Researcher: A lone tryptophan sits among the leucines and charged side chains of the binding site on ENY2, a transcription and mRNA export factor.

The target sequence is: MDPNWKAKDVQMRAVINQKLIETGEKERLKELLRNRLIECGWRDQLKAHCKDVVRKKGLDQVTVDDLVAELTPKGRELVPDDVKKELLQRIKAFLAQQASV

The starting helical minibinder is: GVDIQDLLDDGYDALLELAPFLVLVEDPETEEKIADLIGEFLEVIVALVFQALVKDGKITRKKFKKKLKKALKKYGKKIKKEVKKEKKKAKKKQ

Here is the predicted structure of the unmutated complex.
């Protein structure tokens, strides 16, 4: 085992993160997710569910942890499969490009 | 070795644990801060998947999920702090 592999590991991750920024892929992935989630109604539907959870538990009784626990499974259900596939395919393509260079 | 699809699915699941925080806030400035933190976590996911692929067979899916979970906790803490800050401010205005 290379004795400085931890330093190389950290450096490799930093290089990939920098390439995501330099190529604009970070911003494109953020915009893809945000725009597609708004277009499909995910944000509005999840906000409505959030308000329902607060109403049922009472504003003074509900915690952020309670909301996350209620919203996480619902949020997963509301993401269309084509949004998931598009996001993951772009990441996969980016990674393939970095491996070939 | 590990399957790239499994690693990407693990990363996607972790990303979606943070995404609901975007709807817990009403202040656009806070929402943008949360979106930026989610974007940073996405960078970490991509880097971790790449690292696992380059190390072919030396990084197990279990080790990948452990690193992913550690990063998820870090960004979750940062995001929860932003949500709590906004909620405290909103409660005072009532």
């Amino acid at each position: 085992m290379d004795p400085n592999w931890k330093a190389k590991d950290v450096q490799m991750r930093a290089v990939i993160n920098q390439k995501l920024i330099e190529t604009g892929e970070k911003e494109r992935l953020k915009e893809l997710l945000r725009n597609r989630l708004i277009e499909c109604g995910w944000r509005d539907q999840l906000k409505a569910h959030c308000k329902d959870v607060v109403r049922k538990k009472g504003l003074d009784q509900v915690t952020v942890d309670d909301l996350v626990a209620e919203l996480t499974p619902k949020g997963r259900e509301l993401v269309p499969d084509d949004v998931k596939k598009e996001l993951l395919q772009r990441i996969k393509a980016f990674l393939a490009q970095q491996a070939s260079v | 070795g590990v399957d790239i699809q499994d690693l990407l699915d693990d990363g996607y699941d972790a990303l979606l644990e943070l995404a609901p925080f975007l709807v817990l806030v009403e202040d656009p400035e806070t929402e943008e801060k949360i979106a930026d933190l989610i974007g940073e976590f996405l960078e970490v996911i991509v880097a971790l998947v790449f690292q696992a692929l380059v190390k072919d067979g030396k990084i197990t899916r279990k080790k990948f999920k452990k690193k992913l979970k550690k990063a998820l906790k870090k960004y979750g803490k940062k995001i929860k702090k932003e949500v709590k800050k906004e909620k405290k401010k909103a409660k005072k205005k009532q």

Modeller: All structures and outcomes here are computed predictions, untested by experiment. The best design so far is our template, and mutations are always in the binder.

Researcher: Leu24 rests on target Leu67, Glu40 grazes target Lys26, and Gln51 hydrogen-bonds to target Asp9 beside Met12 and Arg13. Estimate what Leu24Lys, Glu40Ala and Gln51Leu together do to binding.

Modeller: They likely impair it greatly, and no reliable pose emerges. A charge against leucine or the missing hydrogen bond could be responsible.

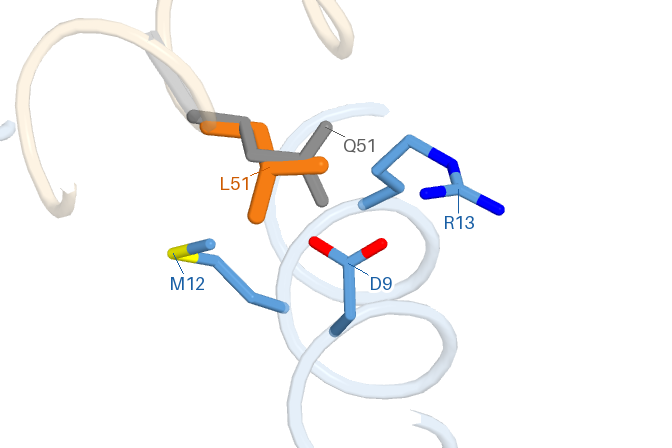
Gln51Leu, overlaid on the earlier pose, near target Asp9, Met12 and Arg13, with the old side chain gray, the new orange and the target blue. Dashes in these pictures mark polar contacts in a single prediction; a bond that most other predictions lack is treated as absent in the text.

Researcher: Glu43 lies against target Leu20 and Ile21 and pairs with Lys26. Would Glu43Asp, with Leu24Phe at the target Leu67 contact, give me a better binder?

Modeller: No, a much worse one is predicted, with uncertain placement. Aspartate may be too short, or phenylalanine too bulky.

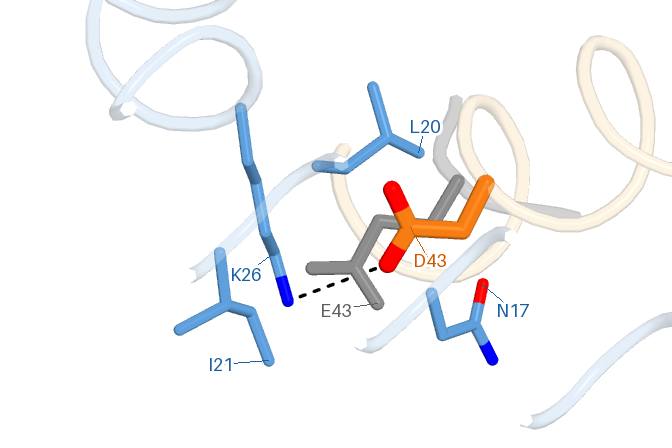
Glu43Asp with target Asn17, Leu20, Ile21 and Lys26.

Researcher: Take Glu43Gln at that same spot, plus Leu22Phe, whose leucine has no lasting contact. Would one anticipate weaker binding?

Modeller: No, much better binding is anticipated, and this becomes the template. Gln43 gives up the salt bridge but hydrogen-bonds to the backbone of target Asn17, still touching Leu20 and Lys26. Phe22 only brushes target Arg34. A neutral amide may suit this partly oily spot, though neither mutation is tested alone.

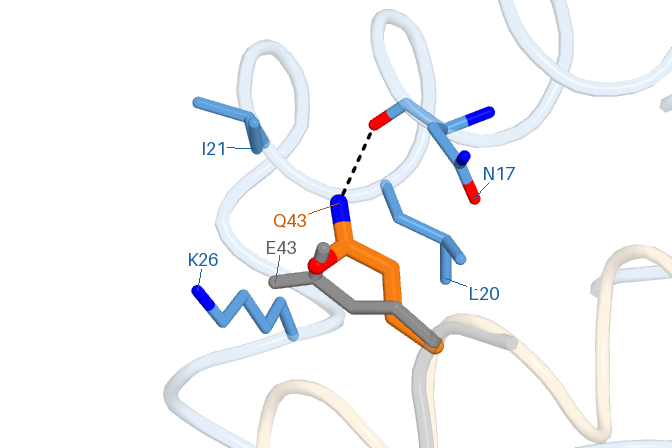
Glu43Gln with target Asn17, Leu20, Ile21 and Lys26.

Researcher: Binder Asp9 forms a salt bridge with target Lys84. Determine whether binding rises after Asp9Trp.

Modeller: No, predicted binding falls sharply. Tryptophan lies against target Lys84 and Leu88, but that packing apparently cannot replace the charge pair.

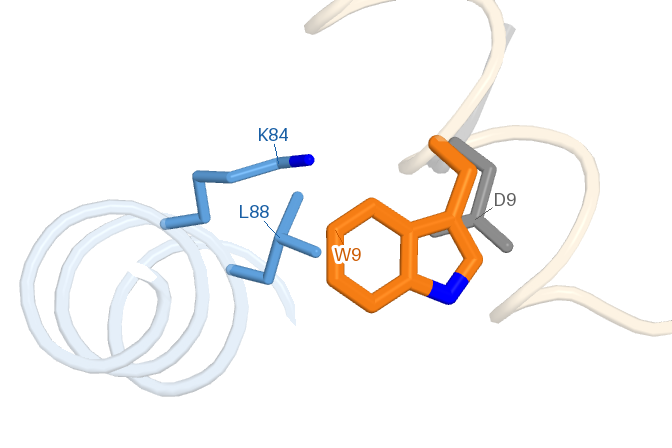
Asp9Trp with target Lys84 and Leu88.

Researcher: Leu15 packs against target Leu33. Where does Leu15Ile land relative to the template?

Modeller: Above it in the predictions, so it is kept. Ile15 only skims target Leu33 and Leu87, while binder Tyr12 gains Leu87 and binder Leu16 loses target Val79. These shifts offer no clear explanation.

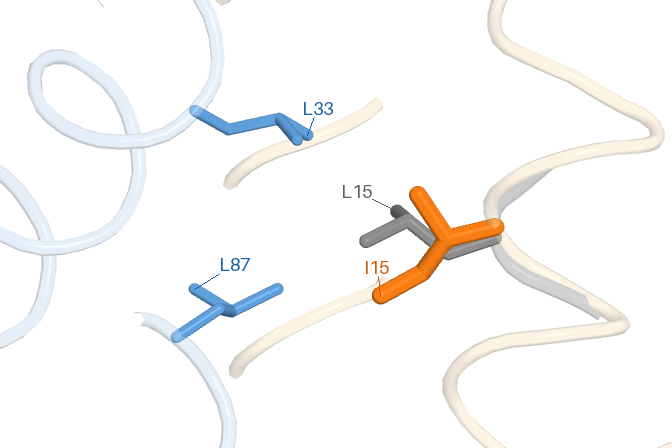
Leu15Ile with target Leu33 and Leu87.

Researcher: Ala19 sits on the target's tryptophan, Trp42. Estimate the effect of Ala19Tyr with Asp9Ala, at the target Lys84 bridge.

Modeller: They likely impair binding severely. Tyr19 reaches target Leu33, Leu37 and Trp42, but Ala9 has no stable partner, and binder Leu8 and Val46 lose some packing. The missing bridge is again suspect, although the ring may also push the helices apart.

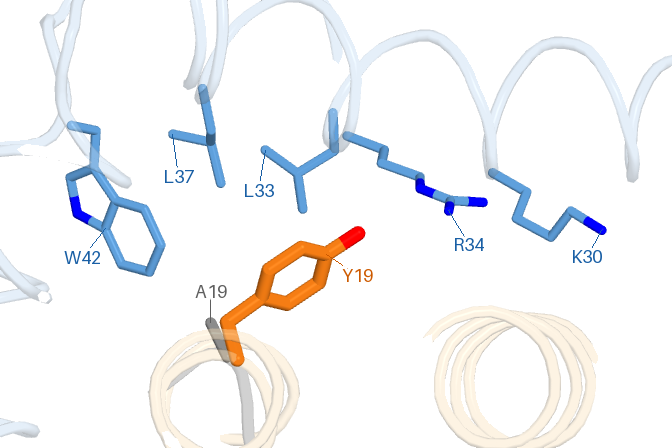
Ala19Tyr with target Lys30, Leu33, Arg34, Leu37 and Trp42.

Researcher: Leu42 touches target Leu29, and Val46 nestles among target Leu20, Ile91, Phe94 and Leu95. Would Leu42His with Val46Thr give me a better binder?

Modeller: No, a far worse one is expected, without a dependable pose. Both put polar groups against hydrocarbon, probably shedding water without gaining hydrogen bonds.

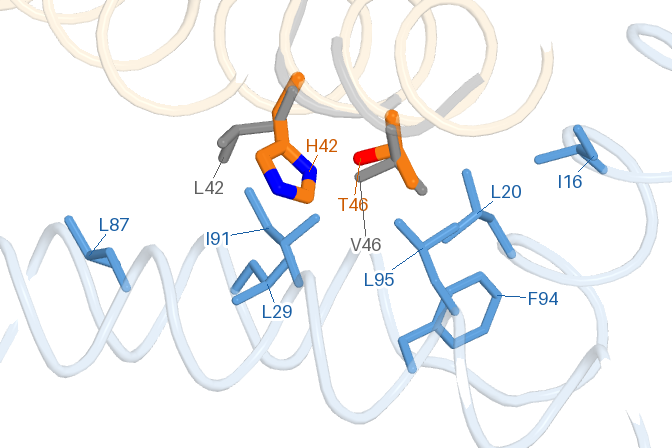
Val46Thr and Leu42His with target Ile16, Leu20, Leu29, Leu87, Ile91, Phe94 and Leu95.

Researcher: Leu8 meets target Leu88, Ile91 and Lys92, while Tyr12 covers target Lys84, Leu87 and Leu88. Would one anticipate weaker binding from Leu8Phe with Tyr12Leu?

Modeller: Yes, much weaker binding is anticipated, and the docking is unresolved. Both remain hydrophobic, so shape may matter: a ring could crowd position 8, or be needed at 12.

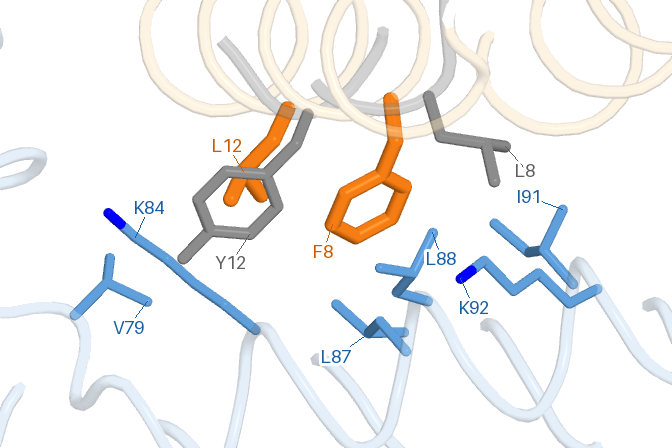
Leu8Phe and Tyr12Leu with target Val79, Lys84, Leu87, Leu88, Ile91 and Lys92.

Researcher: Binder Glu31 pairs with target Arg43. Determine whether binding rises after Glu31Tyr.

Modeller: No, it drops steeply in the model. Tyrosine touches target Arg34, Ile38 and Arg43, and other contacts appear elsewhere, yet this arginine-rich patch seems to prefer an acid.

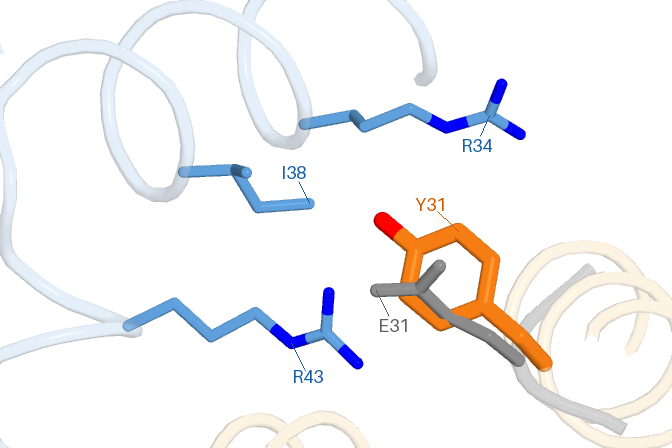
Glu31Tyr with target Arg34, Ile38 and Arg43.

Researcher: Where does Glu31Arg with Val46Ala land, changing both that salt bridge and the valine in the cluster around target Phe94?

Modeller: Far below the template, by prediction, with no trustworthy pose. Arginine would face like charges, and alanine would leave a hollow. Either could be enough.

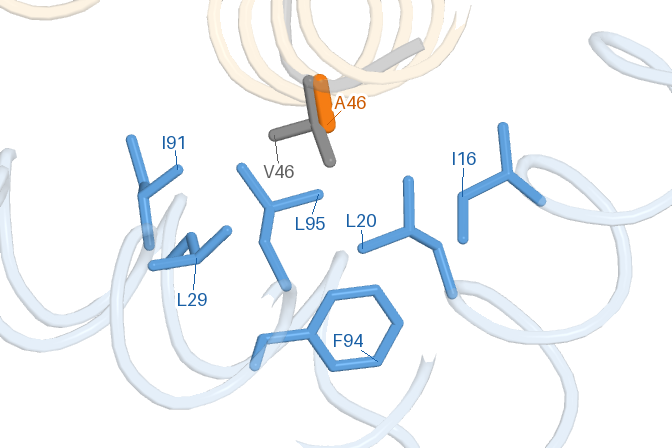
Val46Ala, overlaid on the earlier pose, with target Ile16, Leu20, Leu29, Ile91, Phe94 and Leu95.

Researcher: Tyr12 still covers target Lys84, Leu87 and Leu88, and Phe50 contacts target Met12, Ile16, Leu95 and Gln98. Estimate the effect of Tyr12Phe with Phe50Tyr.

Modeller: They likely improve binding, and both join the template. Phe12 adds target Val79, which binder Leu16 also regains, while Tyr50 keeps the same neighbours. Dropping the hydroxyl may help ring 12 settle into a nonpolar patch, but the credit cannot be divided.

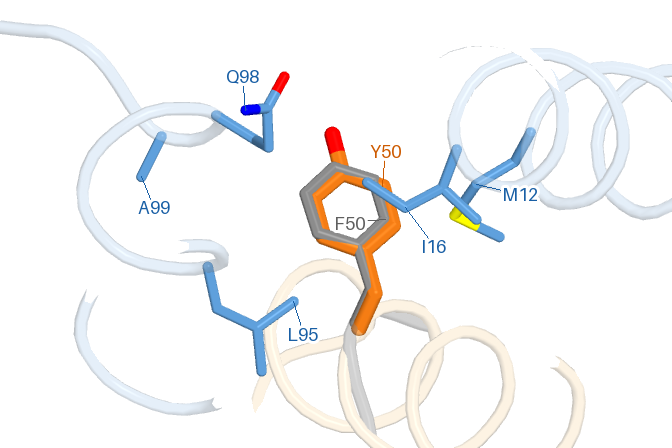
Phe50Tyr with target Met12, Ile16, Leu95, Gln98 and Ala99.

Researcher: Leu16 leans on target Arg76 and Val79, and Glu17 pairs with that arginine. Would Leu16His with Glu17Gln give me a better binder?

Modeller: No, the prediction is a much worse one, with no settled pose. Histidine may fit poorly beside the arginine just as a charge pair disappears.

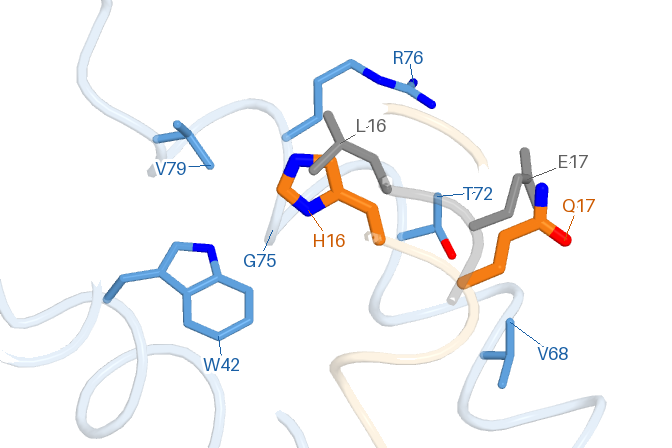
Leu16His and Glu17Gln with target Trp42, Val68, Thr72, Gly75, Arg76 and Val79.

Researcher: Glu26, in a binder loop, pairs with target Lys47. Would one anticipate weaker binding from Glu26Trp plus Glu17Gln, at the target Arg76 bridge?

Modeller: No, comparable binding is anticipated, and the template stays. Gln17 glances off target Val68 and Thr72, and Trp26 finds no steady partner. Both bridges look dispensable, which casts suspicion on His16 in the previous variant.

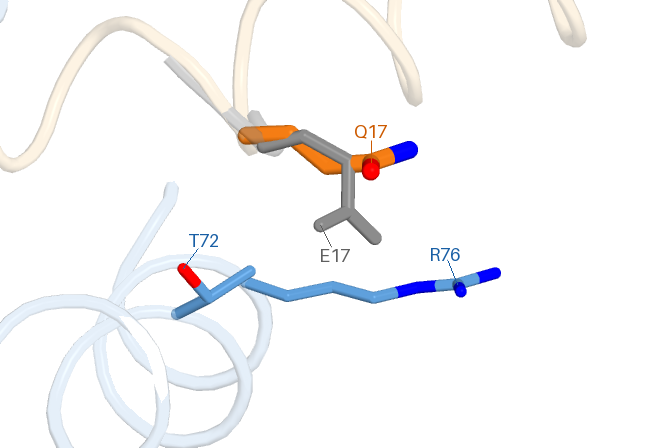
Glu17Gln with target Thr72 and Arg76.

Researcher: Phe12 spans target Val79, Lys84, Leu87 and Leu88, and Leu16 touches target Arg76 and Val79. Determine whether binding rises after Phe12Trp with Leu16Glu.

Modeller: No, predicted binding stays about flat, so neither is kept. Trp12 extends to target Leu33, and Glu16 trades Val79 for a salt bridge with Arg76. Position 16 apparently tolerates a polar residue that complements the arginine, though gains and losses may cancel.

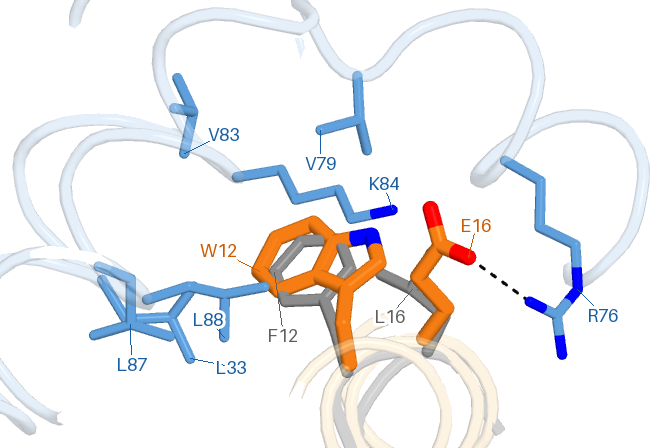
Phe12Trp and Leu16Glu with target Leu33, Arg76, Val79, Val83, Lys84, Leu87 and Leu88.

Researcher: Glu40 grazes target Lys26, Val44 has no regular contact, and Val54 touches target Met12. Where do Glu40Asp, Val44Ser and Val54Lys together land?

Modeller: Above the template in predicted binding, and all are carried forward. Asp40 forms a salt bridge with target Lys26, which binder Gln43 now hydrogen-bonds too. Ser44 stays free, and Lys54 still meets Met12. The network around Lys26 plausibly helps, but no mutation is isolated.

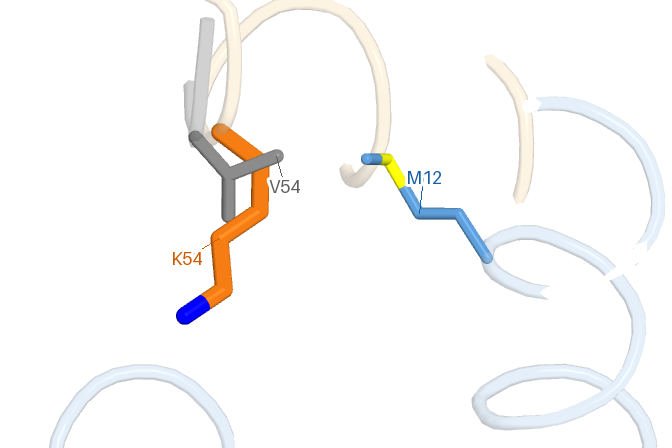
Val54Lys with target Met12.

Researcher: Pro20 rests on target Leu71 and Thr72, and Ala47 on target Arg13. Estimate the effect of Pro20Asn with Ala47Lys.

Modeller: They likely impair binding heavily. Asn20 retains only Leu71, and binder Ala19 leaves target Trp42. Lys47 touches target Ile16 and hydrogen-bonds to Asn17, but brings positive charge near Arg13. Losing proline may also reshape the first helix.

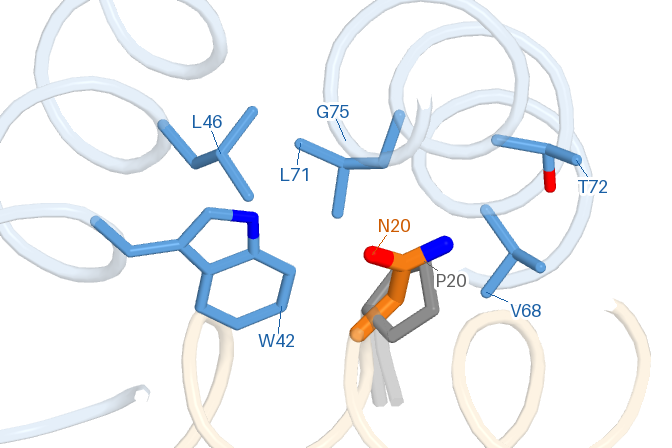
Pro20Asn with target Trp42, Leu46, Val68, Leu71, Thr72 and Gly75.

Researcher: Ile15 skims target Leu33 and Leu87, and Val46 occupies the cluster around target Phe94. Would Ile15Pro with Val46Ile give me a better binder?

Modeller: No, a far worse one is predicted. Ile46 keeps valine's partners, but Pro15 loses its hold, binder Leu8 and Phe12 shed packing, and target Lys84 switches from binder Asp9 to Asp13. Proline probably distorts the helix, although isoleucine may contribute.

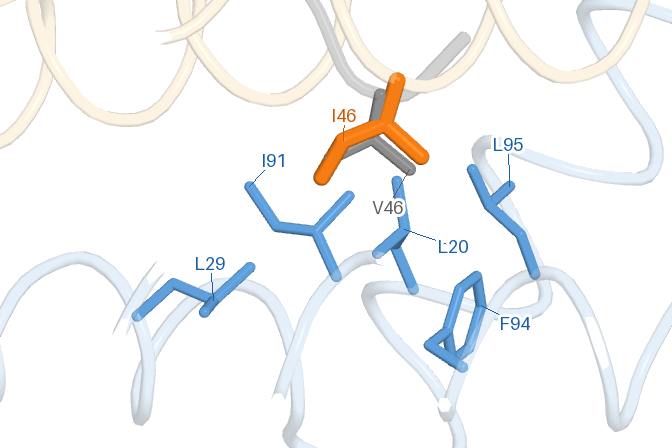
Val46Ile with target Leu20, Leu29, Ile91, Phe94 and Leu95.

Researcher: Which design comes out best?

Modeller: The one carrying Leu15Ile, Leu22Phe, Glu43Gln, Tyr12Phe, Phe50Tyr, Glu40Asp, Val44Ser and Val54Lys. It is predicted to bind far better than the start, with a confidently modelled interface.

Its sequence is: GVDIQDLLDDGFDAILELAPFFVLVEDPETEEKIADLIGDFLQSIVALVYQALKKDGKITRKKFKKKLKKALKKYGKKIKKEVKKEKKKAKKKQ

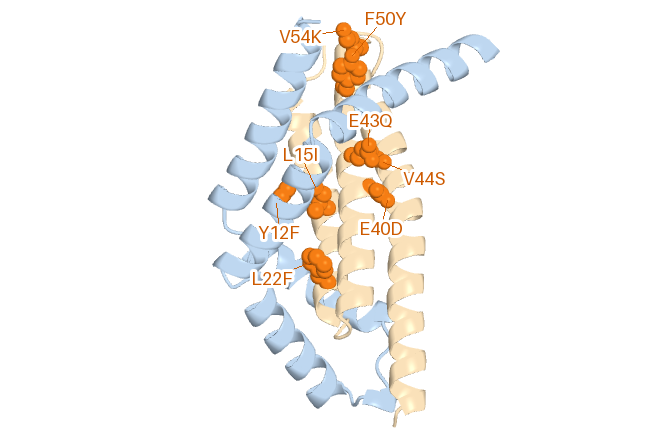
The final complex, with the target pale blue, the binder pale orange and side chains that differ from the start as orange spheres.

Researcher: What does this target want from a binder?

Modeller: The predictions favor closely fitted hydrophobic side chains: binder Leu8 and an aromatic at 12 around target Leu88, Ile15 nearby, Leu42 on target Leu29, Val46 against target Phe94, and a ring at 50 over target Met12 and Ile16. The best design also retains Ala19, Pro20 and Leu24 along the surface from target Trp42 to Leu71.

Around these, they favor acids at binder positions 9 and 31, facing target Lys84 and Arg43, and probably Gln43 with Asp40 near target Lys26. The bridges from binder Glu17 and Glu26 seem optional.

They argue against trading the acids at 9 and 31 for aromatic packing. Less certainly, since these mutations come in combinations, they disfavor polar or undersized residues in the cluster around target Phe94, positive charge facing the target's arginines, and a new proline within the first helix.